# Fitting a nanobody to the strands and helix of an immunity protein

A site built from β-strands and a neighbouring helix posed a mixed chemical problem. Hydrophobic side chains lay among lysines, glutamates and exposed backbone, so a binder had to cover oily surface without stripping water from polar groups it could not partner. The target was immunity protein 50 of a polymorphic toxin system, and the binder was a nanobody. All structures and outcomes described here came from computation, and none from experiment.

The target sequence, possibly one domain of the full protein: MTLSMEQVSKVSEAFHRFEDGLIISFEFFYLPNEPLAAQVIFHARDHRIKGNVWKKVKVIVGAVEELSAKIKGNQFNSICSGVRILKFDDVWCVEIDGNYDMDADPTSLAQIREDGELYIIGRQIKILEIED

The starting nanobody: QVQLVESGGGLAKPGGSLRLSCVATGTSIKGQNLGWYRQAPGKDRELVAEILSLGVTSYADSVKGRFTISRDDAKNAVYLQMSDLKSEDTAVYYCNIEVFSDDPRSFDSTDYWGQGTRVTVSS

Structure prediction before any mutation:
Amino acid sequence: MTLSMEQVSKVSEAFHRFEDGLIISFEFFYLPNEPLAAQVIFHARDHRIKGNVWKKVKVIVGAVEELSAKIKGNQFNSICSGVRILKFDDVWCVEIDGNYDMDADPTSLAQIREDGELYIIGRQIKILEIED
Amino acid sequence: QVQLVESGGGLAKPGGSLRLSCVATGTSIKGQNLGWYRQAPGKDRELVAEILSLGVTSYADSVKGRFTISRDDAKNAVYLQMSDLKSEDTAVYYCNIEVFSDDPRSFDSTDYWGQGTRVTVSS
């Protein structure tokens, strides 16, 4: 069951786009009899809750068409410019630390492919809270 | 075996209130997405409200401001508080849970549905 852009936007607002959060894992899976899938686990503050409450959030992308990950070994796992979860036609994109003028969202997949270093493009998305 | 049991439906007058409950057995709702759907006679089943595992809620435009979905993971239950009821809210209301695969690498999930509870709003 595919999330709506409204639901995704509300998650993004609740976690302030995961800014100042941490990337726990970035994984992709070639499972038998299943389309390529990928997931990212974030550890970030839930800004809806008074106090400094952190949660682990799993973003799962199914029927992955493309992913890119340029990661240097001495890079910290903190999220600086935020996570964008966007929909272009029938395709979802999850981009981490994309850098765009005036903090604007990219308007096309081509723009993400040109400048993005850490992103997943696929046709299905789910967002879950996980324990630990 | 996963089972969902809805309750709290009935007859209401316009402007009235009802509270629907759905209790799950055979699985935990913790970490899962939950929803309420409805189906009026001669119409397709439509999403009314949804609450994600993260507690994020969404509502159909026709019920925004009048209905509130909530969850109680400790009681394994999901609720729909309906206020300012209108005749167009007359329908059978179904509880839904989307249960994800035990394999942490799988994207697969299964939807489970309750039998429904009838809500009738009339003068």
């Amino acid at each position: 069951m595919t999330l709506s852009m409204e639901q995704v936007s509300k998650v993004s607002e609740a976690f302030h786009r995961f800014e100042d959060g941490l990337i726990i894992s970035f994984e992709f899976f070639y499972l038998p009899n299943e389309p390529l899938a990928a997931q990212v686990i974030f550890h970030a503050r839930d800004h809806r809750i008074k106090g400094n409450v952190w949660k682990k959030v799993k973003v799962i992308v199914g029927a992955v068409e493309e992913l890119s990950a340029k990661i240097k070994g001495n890079q910290f796992n903190s999220i600086c410019s935020g996570v964008r979860i966007l929909k272009f036609d029938d395709v979802w994109c999850v981009e981490i630390d994309g850098n765009y003028d005036m903090d604007a969202d990219p308007t096309s997949l081509a723009q993400i492919r040109e400048d993005g270093e850490l992103y997943i493009i696929g046709r299905q998305i789910k967002i879950l809270e996980i324990e630990d | 075996q996963v089972q969902l049991v809805e309750s709290g439906g009935g007859l209401a007058k316009p402007g009235g209130s009802l509270r629907l409950s759905c209790v799950a057995t055979g699985t935990s709702i913790k970490g899962q997405n939950l929803g309420w759907y409805r189906q009026a006679p001669g119409k397709d089943r439509e999403l009314v409200a949804e609450i994600l595992s993260l507690g994020v809620t969404s509502y159909a435009d026709s019920v925004k401001g009048r209905f509130t979905i909530s969850r109680d993971d400790a009681k394994n239950a999901v609720y729909l508080q309906m206020s300012d009821l209108k005749s167009e809210d007359t329908a059978v209301y179904y509880c839904n849970i989307e249960v994800f695969s035990d394999d942490p690498r799988s994207f697969d999930s299964t939807d489970y549905w309750g039998q429904g509870t009838r809500v009738t709003v009339s003068s």

Residues were numbered sequentially along each chain, without an antibody numbering scheme. Each trial began from the best design so far, and mutations were carried forward only when they improved on it.

## 1. F107L

The binder's Phe107, in CDR3, lay across target residues Ile60 to Gly62 and Gln124 to Lys126. With leucine there, the design ranked about the same. Leu107 kept only the packing against Ile60, while its backbone hydrogen-bonded to the target's Lys126. The ring's broad footprint was apparently dispensable.

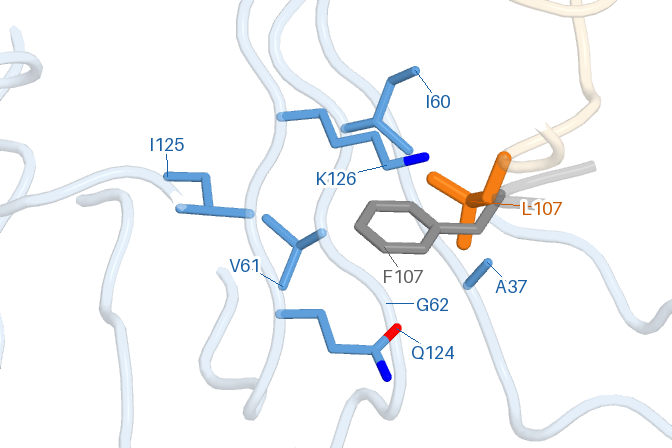
The old (gray) and new (orange) side chains of F107L, with target residues including Ile60 and Lys126 in blue. In every panel, a dashed line is a polar contact in that particular model; the text follows the consensus of the predictions, so the two can differ.

## 2. N33I

Asn33, in the binder's CDR1, only grazed the target's Ile127 and Leu128. Changing it to isoleucine gave a poorer predicted binder, with no reliable placement on the target. Such faint contacts did not explain the loss, though a branched, nonpolar side chain may have fitted badly beside the strand's polar backbone.

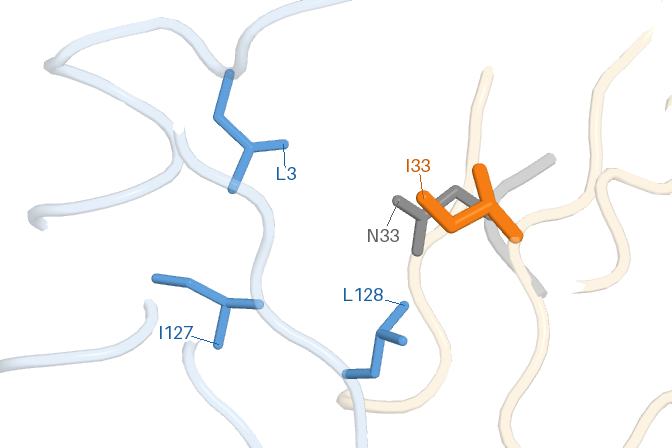
N33I beside the target's Leu3, Ile127 and Leu128.

## 3. L54D

Leu54, in the binder's CDR2, nestled among the target's Val11, Phe15, Val57, Leu128 and Glu129, and its backbone hydrogen-bonded to Arg48. Aspartate in its place was expected to reduce affinity sharply, and no convincing complex emerged. A carboxylate probably paid heavily for leaving water to enter a largely hydrophobic pocket bordered by a glutamate.

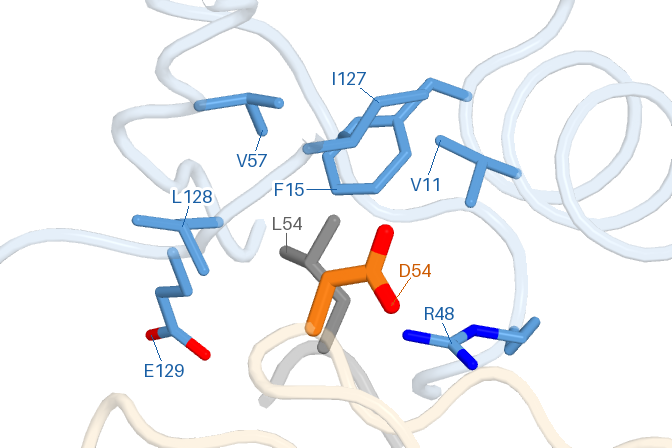
L54D, laid onto the earlier pose, among target residues including Val11, Phe15 and Glu129.

## 4. L54Y, F100E and D103Q

This trial put tyrosine in the same pocket and altered two CDR3 residues. The binder's Phe100 had rested on the target's Lys126 and Leu128, while Asp103 had only brushed target Leu31. The combination ranked far worse and had no dependable pose. Tyrosine may have crowded the pocket, or glutamate may have spoiled a hydrophobic contact, but the effects could not be separated.

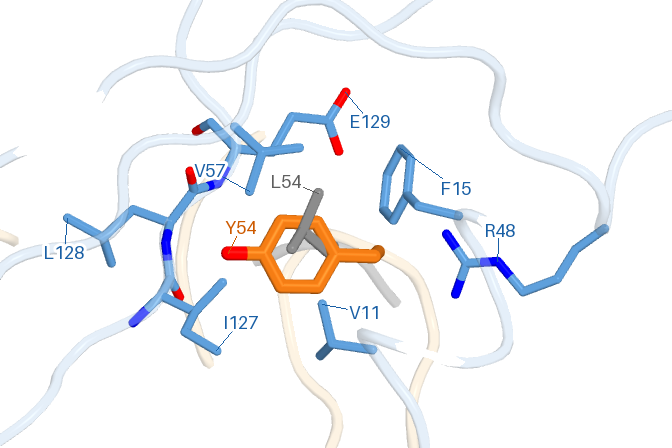
L54Y with the target's Val11, Phe15, Val57 and neighbouring residues.

## 5. E98F

The binder's Glu98, in CDR3, formed a salt bridge with target Lys126, and both touched target Met1 and hydrogen-bonded to its backbone. Phenylalanine here made a poorer predicted binder, whose position was uncertain. The likely cost was the polar pairing, since a phenyl ring could replace neither the charge nor the hydrogen bond.

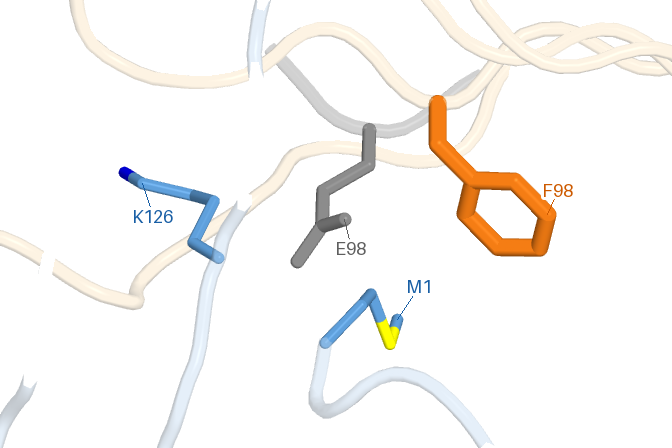
E98F near the target's Met1 and Lys126.

## 6. S58Y

Ser58, in the binder's CDR2, sat against Gln7 of the target helix and hydrogen-bonded to it. The tyrosine variant ranked worse, and its contacts could not be assigned with confidence. Tyrosine still offered a hydroxyl, but probably held it too far out for so close an approach.

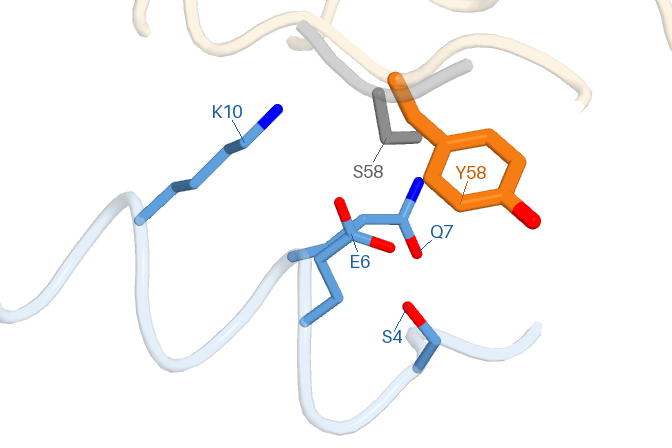
S58Y alongside the target's Ser4, Glu6, Gln7 and Lys10.

## 7. L54V

This mutation shortened the binder's Leu54 by one carbon, in the pocket lined by target Val11, Phe15 and Val57. The result was a better predicted binder, and it became the best design so far. Val54 kept the backbone hydrogen bond to target Arg48 and the packing against Leu128 and Glu129, but lost the other contacts. That thinner packing did not explain the gain. Perhaps the compact, β-branched side chain let the loop settle more easily.

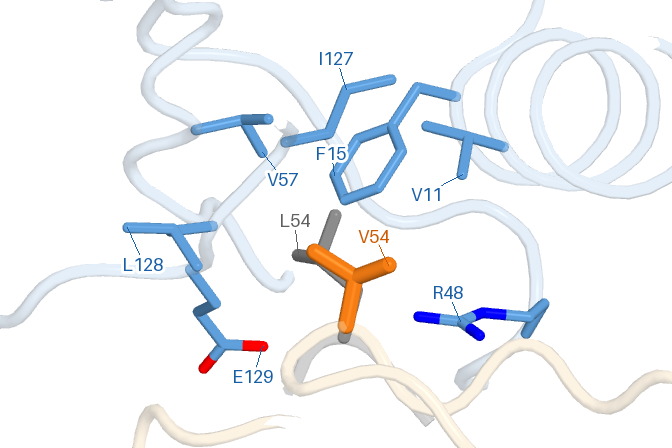
L54V among target residues including Phe15, Arg48, Leu128 and Glu129.

## 8. S53R

Next door, the binder's Ser53 hydrogen-bonded to the backbone of target Glu129. Arginine was expected to reduce affinity greatly, and no trustworthy pose was found. Although the target offered glutamates nearby, a position so close to its backbone probably had no room for a long side chain.

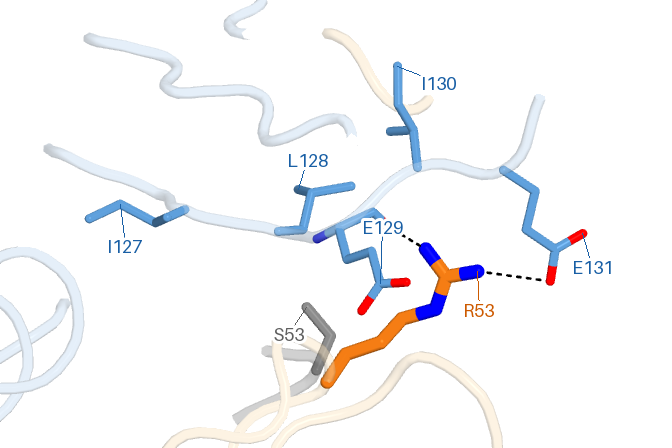
S53R beside the target segment from Ile127 to Glu131.

## 9. F100Y

Here a hydroxyl was added to the binder's Phe100, whose ring lay on target Lys126 and Leu128. Predicted affinity was essentially unchanged, so phenylalanine stayed. Tyr100 covered the same residues, suggesting that the ring did the work and the hydroxyl added little.

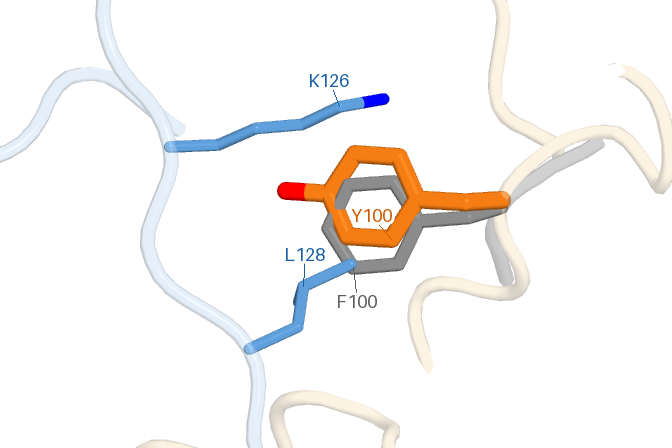
F100Y with the target's Lys126 and Leu128.

## 10. V54K

The binder's Val54, which touched target Leu128 and Glu129, was changed to lysine. The design ranked far worse and could not be placed reliably. Any attraction to Glu129 was presumably outweighed by the cost of pushing a long, charged side chain into hydrophobic surroundings. Charges of both signs had now fared badly here.

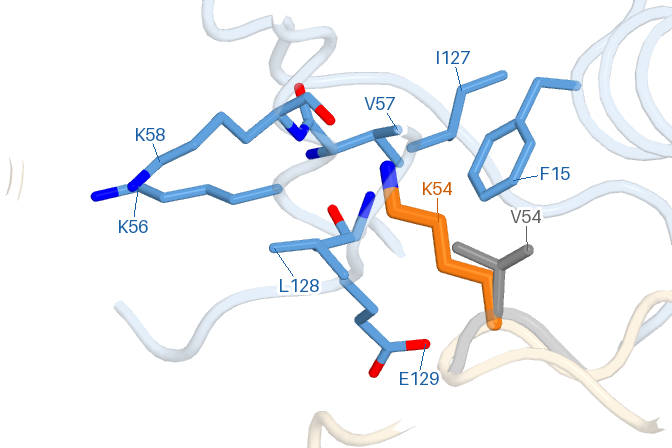
V54K, laid onto the earlier pose, near target residues including Phe15, Val57 and Glu129.

## 11. L52M

In the best design so far, CDR2's Leu52 leaned on the target's Leu3 and Gln7. Methionine ranked about level with it and was not kept. Met52 held those contacts and also reached target Val11 and Ile127, while the binder's Asn33 met target Met1. The extra reach may have been offset by the cost of ordering a more flexible side chain.

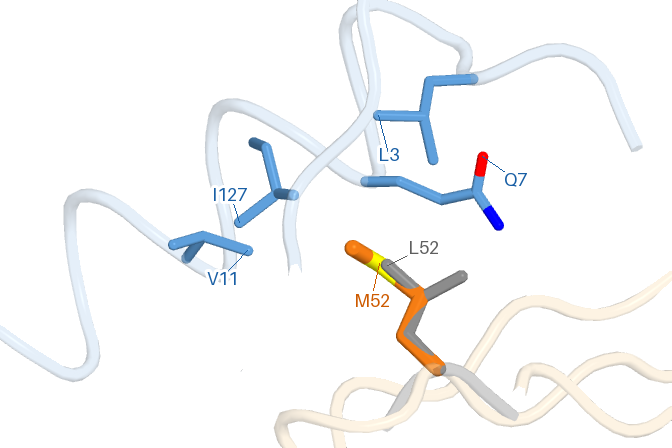
L52M with the target's Leu3, Gln7, Val11 and Ile127.

## 12. L52D

The same leucine, against target Leu3 and Gln7, next became aspartate. This was a far poorer predicted binder, with no well-defined complex. Aspartate branched much as leucine did, so the likely problem was its charge against the hydrocarbon of Leu3.

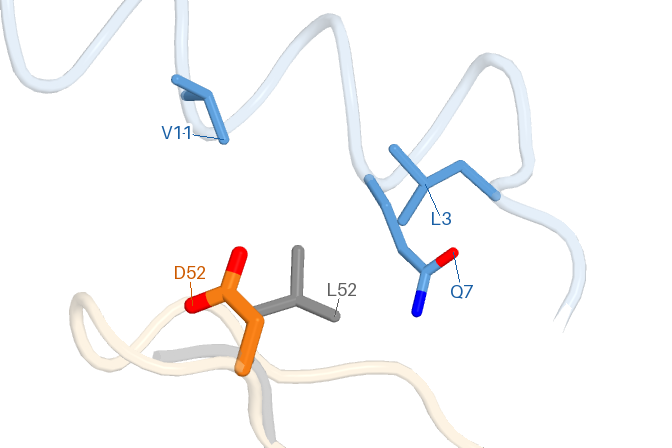
L52D, laid onto the earlier pose, facing the target's Leu3, Gln7 and Val11.

## 13. L52V

Valine kept binder position 52 hydrophobic but shortened its reach toward target Leu3 and Gln7. The mutation was expected to reduce affinity. Val52 touched only Leu3. New contacts appeared elsewhere, from binder Asn33, Pro104 and Ser106 to target Met1, Lys126 and Glu34 respectively, but did not compensate. Taken with methionine and aspartate, this suggested that the position needed both length and nonpolar character.

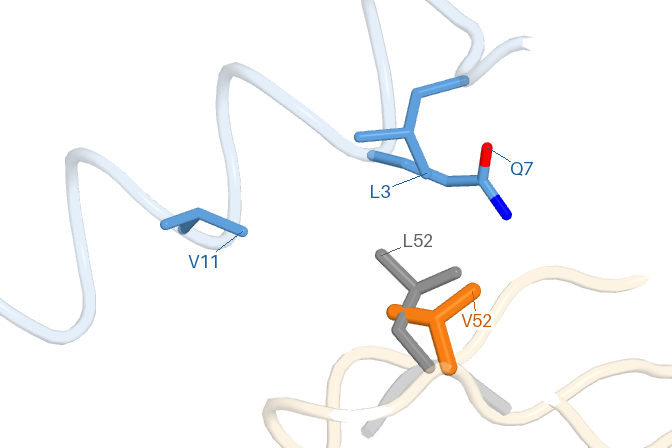
L52V beside the target's Leu3, Gln7 and Val11.

## 14. R105H

Arg105, in the binder's CDR3, rested against target Phe29. With histidine there, the design ranked better, and R105H joined L54V in the best design so far. His105 packed against target Phe29, Leu31 and Ala37 and hydrogen-bonded to the backbone of Phe29 and Pro35. The binder's Pro104 also gained contact with Phe29. A compact ring with polar nitrogens plausibly suited this blend of hydrophobic side chains and exposed backbone better than a long cation.

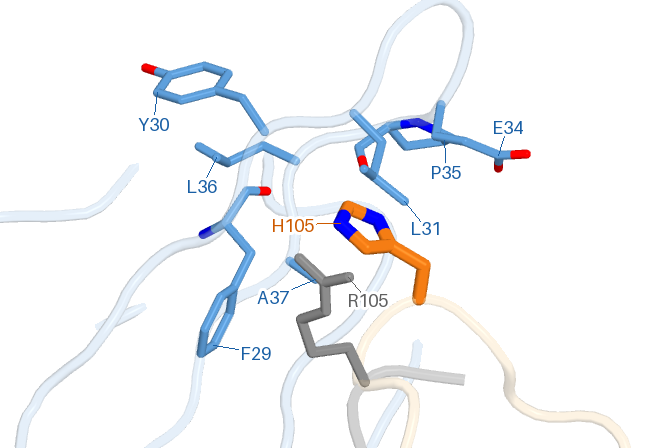
R105H, with the old binder laid onto the new pose, near target residues including Phe29, Leu31, Pro35 and Ala37.

## 15. S53T

This mutation added a methyl group to the binder's Ser53, the hydrogen-bond partner of the target's Glu129 backbone. It produced a poorer predicted binder. Thr53 kept the bond, but binder Leu52 lost its contact with target Leu3, as did Phe100 with target Lys126. New backbone hydrogen bonds from binder Ser101 and Asp103 to Lys126 did not make up the difference. As with arginine, bulk seemed unwelcome, and here it may have nudged the neighbouring packing apart.

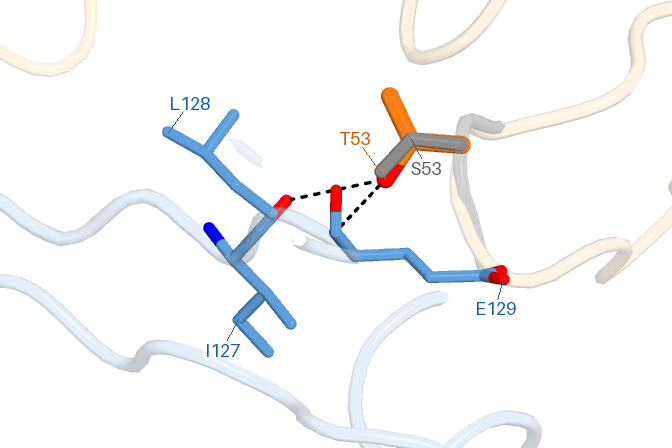
S53T against the target's Ile127, Leu128 and Glu129.

## 16. G31F, E50Q and F107V

Each CDR received a mutation. The binder's Gly31 had scarcely reached target Leu128 and Glu129. Its Glu50 had touched target Met1 and hydrogen-bonded to Gln7, and its Phe107 had covered the patch around target Ile60 and Lys126. Together the mutations were expected to enhance affinity, and all three were carried forward.

The pose shifted. Phe31 lay along target Glu129, Ile130 and Glu131, Gln50 kept the bond to Gln7, and Val107 settled on target Phe29, Gln39 and Ile60. The binder's Asn33 gained a hydrogen bond to the backbone of target Ile127, and its Val56 and Ser58 closed against Gln7. In exchange, binder Lys30, Leu52 and Val54 lost contacts they had made in the preceding best design, with target Glu131, Gln7 and Val57 respectively. Filling the gap beside glycine was one plausible benefit, but no single mutation could be credited.

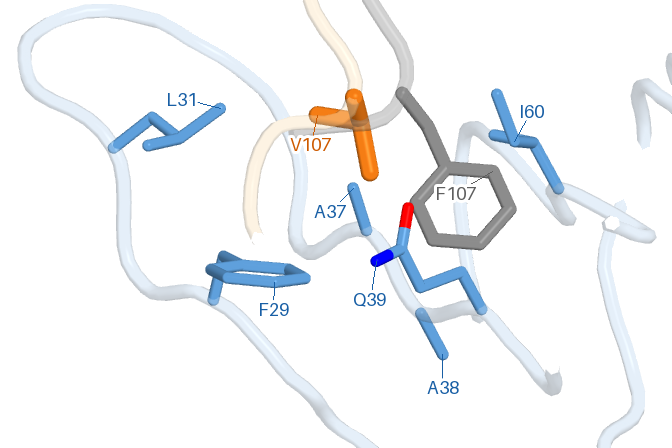
F107V, with the old binder laid onto the new pose, near target residues including Phe29, Gln39 and Ile60.

## 17. F100L

In the shifted pose, the binder's Phe100 spanned target Ile60, Lys126 and Leu128. Leucine in its place ranked far worse. Leu100 reached only Leu128, suggesting that hydrophobicity alone was insufficient and that a flat ring suited this strand surface better.

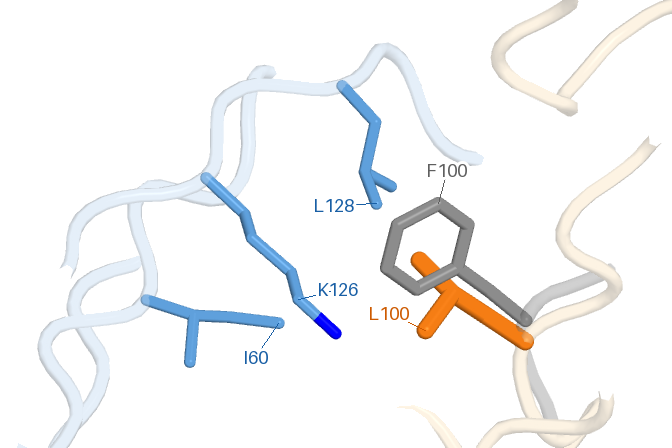
F100L over the target's Ile60, Lys126 and Leu128.

## 18. V54L, F100H and T110Y

By now the binder's Val54 touched target Phe15 and Glu129, its Phe100 still spanned Ile60, Lys126 and Leu128, and its Thr110 had no consistent partner. Mutating all three left the ranking about the same, and none was kept.

Leu54 added contacts with target Val11 and Val57, His100 touched only Leu128, and Tyr110 found no lasting contact. The binder's Gln50 lost its bond to target Gln7. Histidine thus gave up the same contacts as Leu100 without the same overall penalty. Its flat ring may have helped, or the other mutations may have compensated.

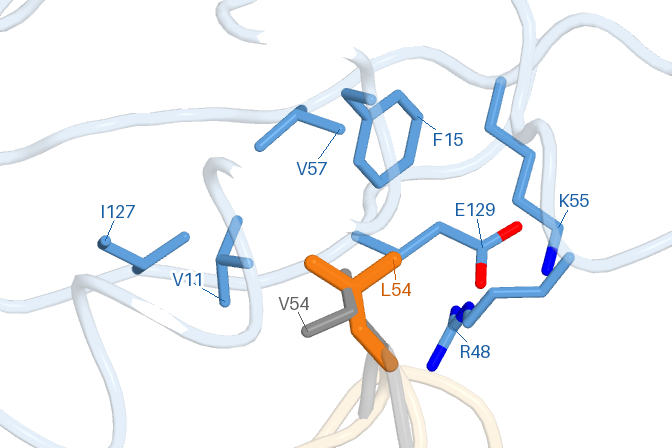
V54L among target residues including Val11, Phe15, Val57 and Glu129.

## The resulting design

The overall best came from trial 16 and carried G31F, E50Q, L54V, R105H and F107V. It ranked far better than the starting nanobody, and its interface was predicted with confidence.

Its sequence: QVQLVESGGGLAKPGGSLRLSCVATGTSIKFQNLGWYRQAPGKDRELVAQILSVGVTSYADSVKGRFTISRDDAKNAVYLQMSDLKSEDTAVYYCNIEVFSDDPHSVDSTDYWGQGTRVTVSS

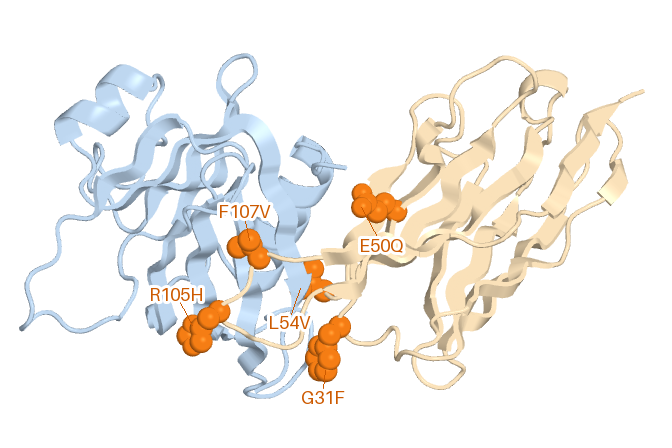
The whole final complex, with the target in pale blue, the binder in pale orange and the side chains that differ from the start as orange spheres.

## What this target wanted from a binder

In the binder's CDR2, the predictions favored a hydrophobic side chain as long as leucine or methionine at position 52, a small serine at 53 to reach the target's Glu129 backbone, and a compact aliphatic residue at 54, where valine beat leucine in the direct comparison. Polar Gln50 and Ser58 partnered Gln7 on the target helix.

In CDR3, they favored Glu98 paired with target Lys126, an aromatic ring at 100 over target Leu128, and histidine over arginine at 105, although His105 had moved to target Glu27 in the final pose. Position 107 tolerated smaller aliphatic residues. In CDR1, Asn33 bonded to the target's backbone and Phe31 extended the covered surface, though Phe31, Gln50 and Val107 were supported only as a set.

The predictions argued against charge at binder positions 52 and 54, added bulk at 53 and 58, leucine at 100, and hydrophobic replacements for Asn33 or Glu98.